Target, a response regulator receiver domain-containing protein from the Rhizobium/Agrobacterium group: MRILIVEDEPIIALELERIVREEGHQVVGLAATLEQALAHAHRTDAALVDVGLADGASGAVLARRLIDRFQIKVIFITGAPGAIGSGLEGSLDVIAKPFTDDAVRRSLARAVVVP

Starting minibinder: MESIRDLFDRAMELMAEARRSDDPEKRAFGERQRRQAERAGFTRESVMRFARRNGDDGASIRFALRQLIDSLERILRQ

All structures and effects on binding described here were computed, not measured in a laboratory.

## Mutant 1: N54->D

N54->D, in binder helix 3, made predicted binding weaker than that of the parent, here the starting design. The asparagine had hydrogen-bonded to target E17 and R21. Aspartate formed a salt bridge with R21 but brought a negative charge near E17, and that repulsion probably outweighed the gain.

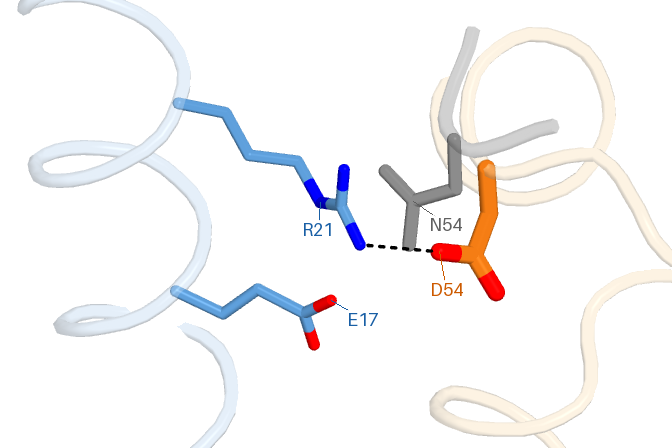
N54->D beside target E17 and R21, with the old side chain gray, the new one orange and target residues blue. Only one of the repeated predictions is pictured each time, with dashes for its possible hydrogen bonds; the text goes by what most predictions agree on, which may be fewer bonds.

## Mutant 2: Q33->E

For Q33->E, in helix 2, the predicted consequence was much worse binding. The glutamine had only grazed target E9 and I11. Glutamate grazed I11 alone, and binder Q36 lost its hydrogen bond to target E9, suggesting that the added acid disturbed this polar patch.

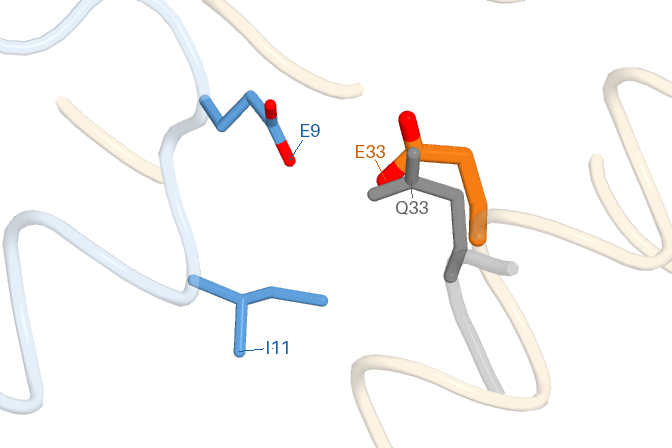
Q33->E near target E9 and I11.

## Mutant 3: A37->P

According to the model, A37->P in helix 2 likely diminished binding greatly. The alanine had made only marginal contact with target I11, yet the mutant could not be placed reliably on the target. Proline, which lacks a backbone amide hydrogen, may have distorted the helix.

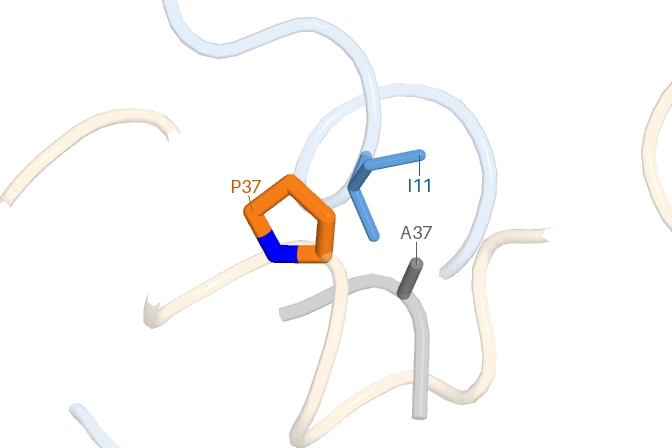
A37->P near target I11.

## Mutant 4: F50->K, F63->Y

The binder with F50->K (helix 3) and F63->Y (helix 4) was expected to bind far less avidly than the parent. Binder F50 had lain against target E17, R18 and R21, whereas lysine only brushed R18. Tyrosine kept the contact with target L30 and added a hydrogen bond to target Q36, while binder A64 lost its packing against target P10. Removing the ring at position 50 was a plausible cause, but neither mutation was tested alone.

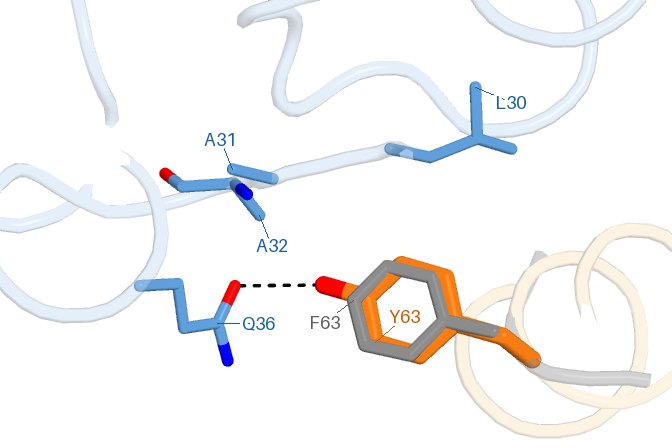
F63->Y with target L30, A31, A32 and Q36.

## Mutant 5: R39->L, A64->V

Introducing R39->L (helix 2) and A64->V (helix 4) gave much looser predicted binding. Binder R39 had rested against target P98, and binder A64 against target P10 and L14. No dependable binding arrangement remained. The larger, branched valine may have crowded its site, although its effect was not isolated.

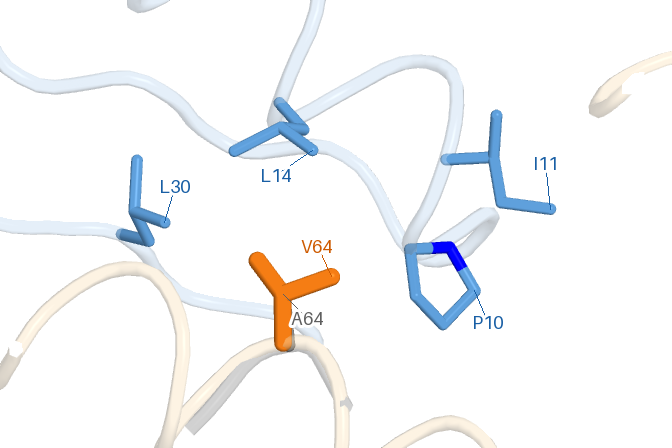
A64->V with target P10, I11, L14 and L30.

## Mutant 6: R32->K, A37->E, S60->Y

R32->K and A37->E (helix 2) with S60->Y (helix 4) were unfavorable for modelled binding. Lysine lost the arginine's salt bridge to target E9, and glutamate, like alanine, only skimmed target I11. Tyrosine exchanged the serine's hydrogen bond to target E17 for one to the backbone of target E7, and lay across target L30, A31 and A32. The binder shifted, gaining some contacts while its Q36 lost hold of target E9 and I12, so no single cause could be assigned.

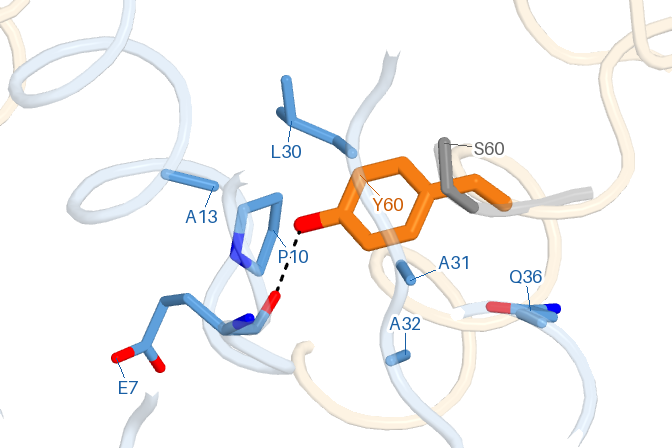
S60->Y near target E7, L30, A31 and A32, with the parent superposed on the new pose.

## Mutant 7: F63->G

F63->G, in helix 4, made computed binding much weaker. The ring had covered target L30, whereas glycine made no stable contact. Binder S60 and A64 also lost their packing against target L30 and P10, respectively. The phenylalanine therefore appeared to seat this helix, which glycine may also have made more flexible.

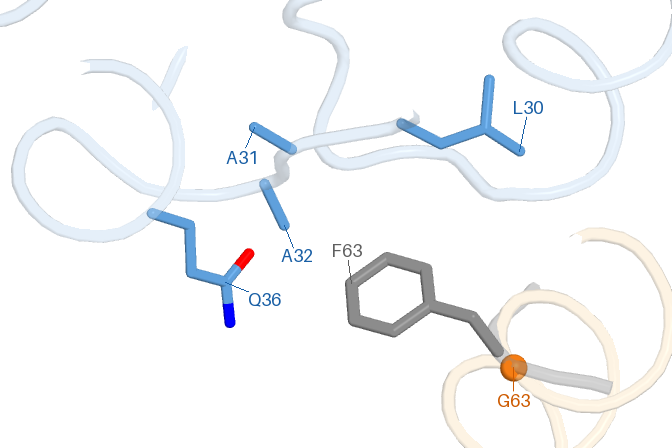
F63->G with target L30, A31, A32 and Q36.

## Mutant 8: A64->G, Q67->A

With A64->G and Q67->A, both in helix 4, predicted binding worsened. Position 67 still contacted target P10, but glycine only grazed target P10 and L14, where alanine had fitted closely. Binder S60 also lost its packing against target L30. Reduced nonpolar contact or a less stable helix could account for the decline.

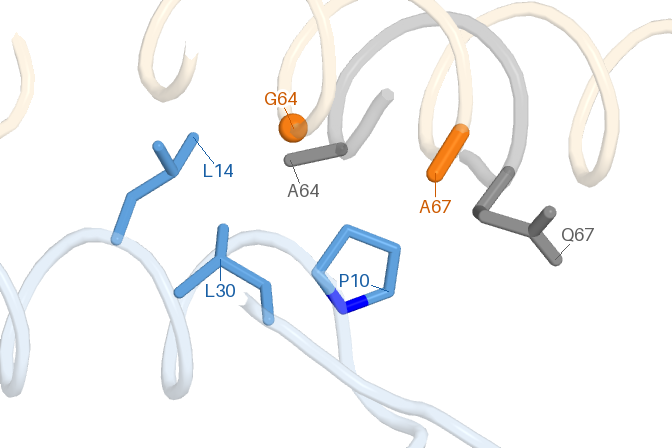
A64->G and Q67->A with target P10, L14 and L30.

## Mutant 9: I61->V

The model indicated that I61->V, in helix 4, likely enhanced binding, and this mutant replaced the starting design as the parent. Isoleucine had packed against target L14, which the shorter valine scarcely reached. The contacts did not explain the gain.

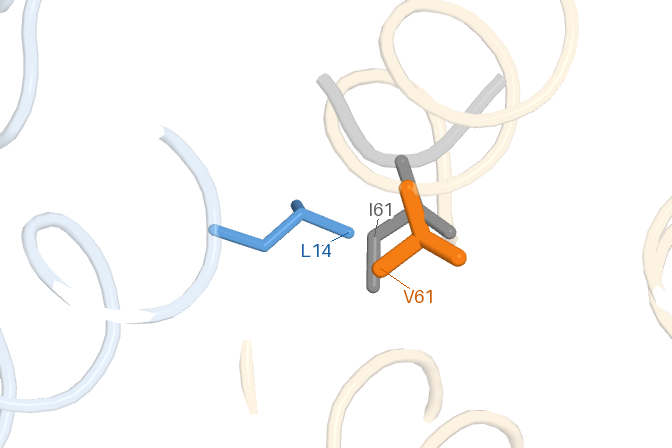
I61->V beside target L14.

## Mutant 10: R39->Q, F50->L

The binder with R39->Q (helix 2) and F50->L (helix 3) was expected to bind about as avidly as the parent, which was retained. Glutamine gave up a salt bridge to target E15 and packing against target P98. Leucine preserved contact with target E17 and R18 and added L14, while binder N54 gained a hydrogen bond to target R21. Gains and losses may have balanced.

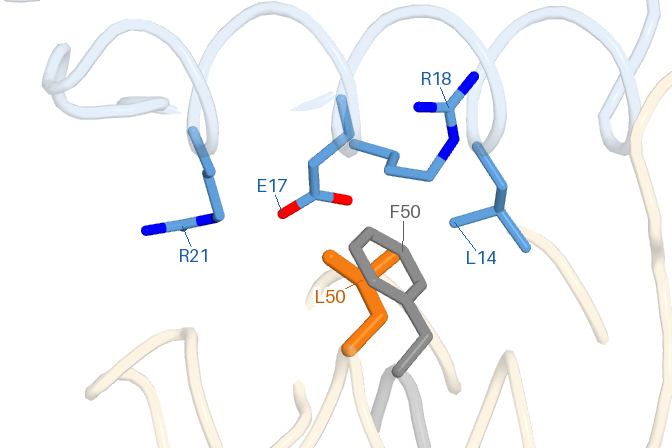
F50->L with target L14, E17, R18 and R21.

## Mutant 11: Q36->M, S60->P, L68->V

When Q36->M (helix 2), S60->P and L68->V (both helix 4) were introduced, predicted binding became far looser. In the parent, binder Q36 and S60 had hydrogen-bonded to target E9 and E17, respectively, and binder L68 had contacted target P10 and I11. The mutant had no reliable placement. Lost hydrogen-bonding groups, a proline in the helix and a shorter nonpolar side chain could each have contributed.

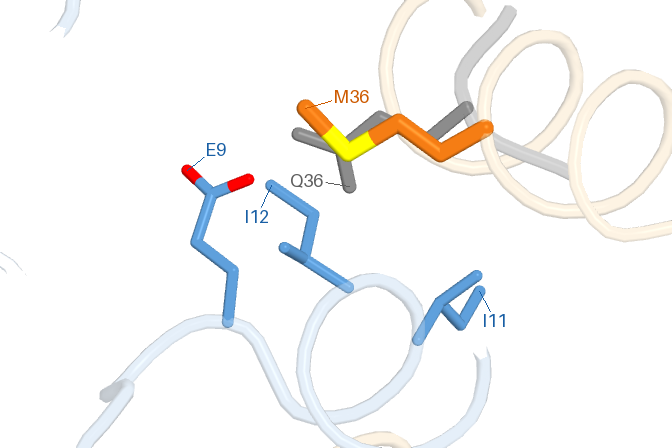
Binder Q36->M with target E9, I11 and I12.

## Mutant 12: Q33->F

Q33->F, in helix 2, was strongly unfavorable for predicted binding. Although the glutamine had hardly touched target E9 and I11, its replacement left the complex poorly defined. Such light contacts did not explain why both an acid and an aromatic ring fared so poorly, but the site may prefer a neutral, polar side chain.

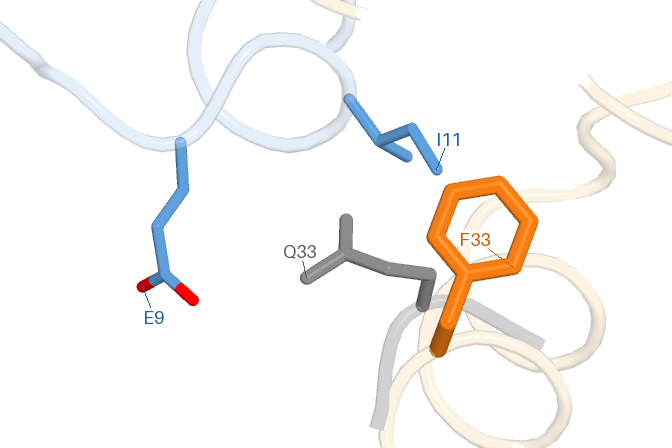
Q33->F near target E9 and I11, with the mutant superposed on the parent's pose.

## Mutant 13: R53->D, S71->Q

R53->D (helix 3) and S71->Q (helix 4) made modelled binding stronger, and both were carried forward. Position 53 had no persistent target contact before or after. Unlike the short serine, glutamine reached the target, hydrogen-bonding to the backbone of D8 and resting against P10. This was the most visible explanation, although the charge reversal at position 53 may also have mattered.

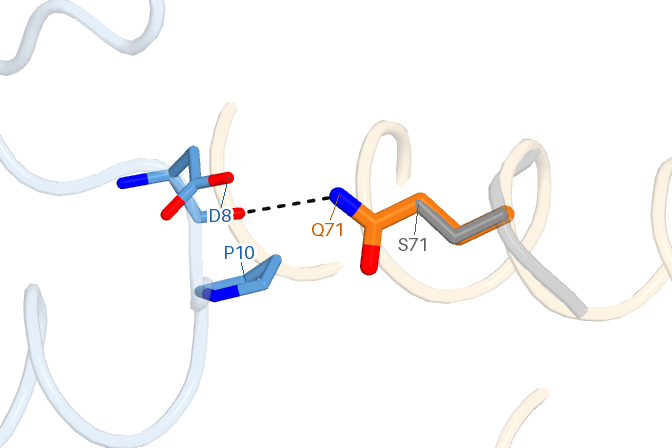
S71->Q with target D8 and P10.

## Mutant 14: S60->A

The computed consequence of S60->A, in helix 4, was much worse binding. Serine had hydrogen-bonded to target E17 and contacted target L30, whereas alanine only brushed these residues and target L14. The hydroxyl thus appeared important, and a new hydrogen bond from binder N54 to target R21 did not compensate.

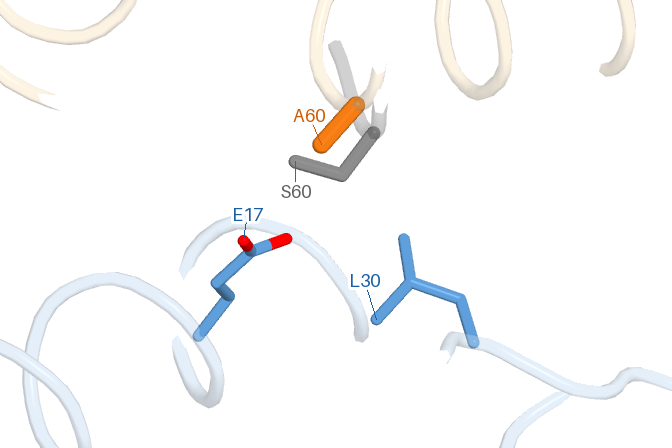
S60->A with target E17 and L30.

## Mutant 15: Q36->N, F42->L, Q67->L

By the model's account, Q36->N (helix 2), F42->L (the following loop) and Q67->L (helix 4) likely enhanced binding, and all three entered the parent. Asparagine stayed against target I11 and I12 but lost the hydrogen bond to E9. Binder L42 kept target I11 but released L14, and binder L67 remained on target P10. Meanwhile, binder F63 gained contact with target A31 and Q36. Better seating of helix 4, with a nonpolar partner for the proline, may have outweighed the losses, but the mutations were not separated.

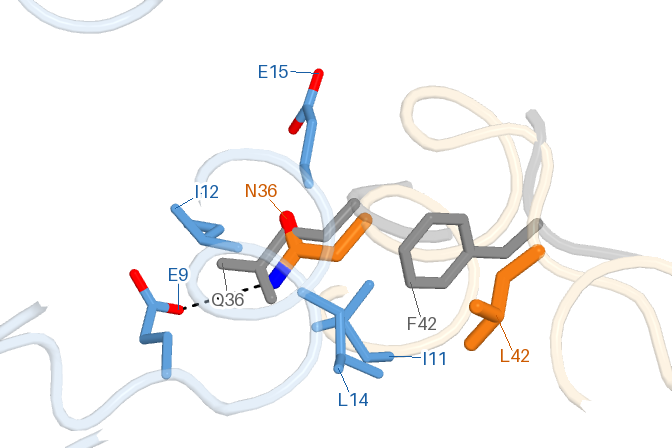
Binder Q36->N and F42->L with target E9, I11, I12, L14 and E15.

## Mutant 16: R39->L, L42->K

With R39->L (helix 2) and L42->K (loop), the binder was expected to bind about as avidly as the parent, and neither mutation was kept. Position 39 lost only faint contacts with target E15 and F99. Lysine left target I11 for L14 and E15, forming a salt bridge with E15 that repulsion from nearby target R18 may have offset. Binder A37 gained packing against target I11, and binder N54 a hydrogen bond to target E17.

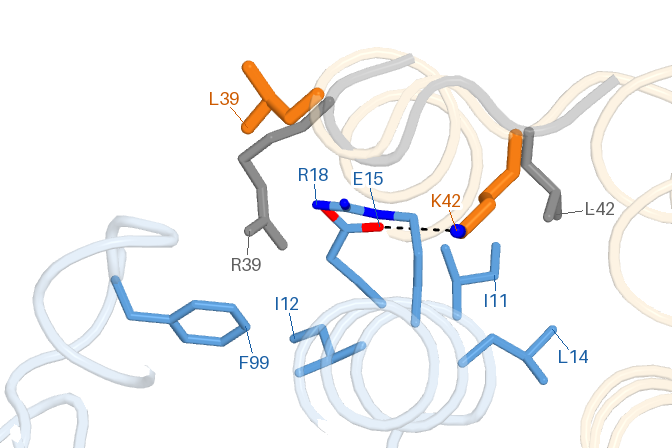
L42->K and R39->L with target I11, I12, L14, E15, R18 and F99.

## Final design

The best design was mutant 15, which carried Q36->N, F42->L, R53->D, I61->V, Q67->L and S71->Q and was predicted to bind far better than the starting design.

Final sequence: MESIRDLFDRAMELMAEARRSDDPEKRAFGERQRRNAERAGLTRESVMRFARDNGDDGASVRFALRLLIDQLERILRQ

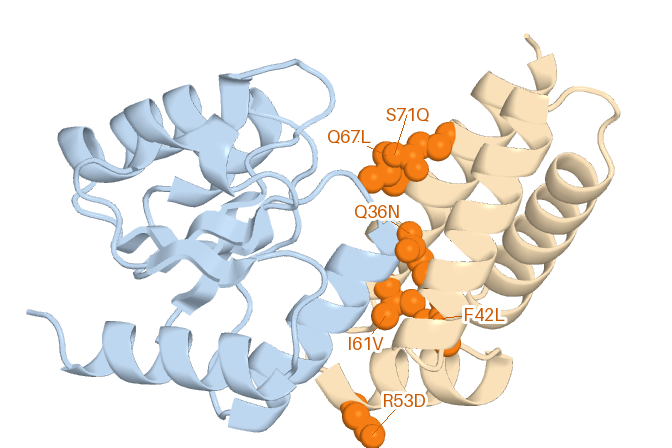
The final complex, with the target pale blue, the binder pale orange and side chains that differ from the start as orange spheres.

The predictions favored a binder whose helix 4 covered target P10, I11, L14 and L30, using phenylalanine at 63, a small alanine at 64 and leucines at 67 and 68, with valine preferred to isoleucine at 61. Polar contacts bordered this surface: binder S60 to target E17, binder Q71 to the backbone of target D8, and binder R32 to target E9. A nonpolar side chain suited binder position 50, and neutral amides suited 33, 36 and 54, while 39 and 42 were more tolerant.

The predictions disfavored acids at binder positions 33 and 54, phenylalanine at 33, proline in the contacting helices, and loss of the hydroxyl at 60 or the ring at 63. Lysine at 50 and glycine or valine at 64 also appeared best avoided, though these were seen only alongside other mutations.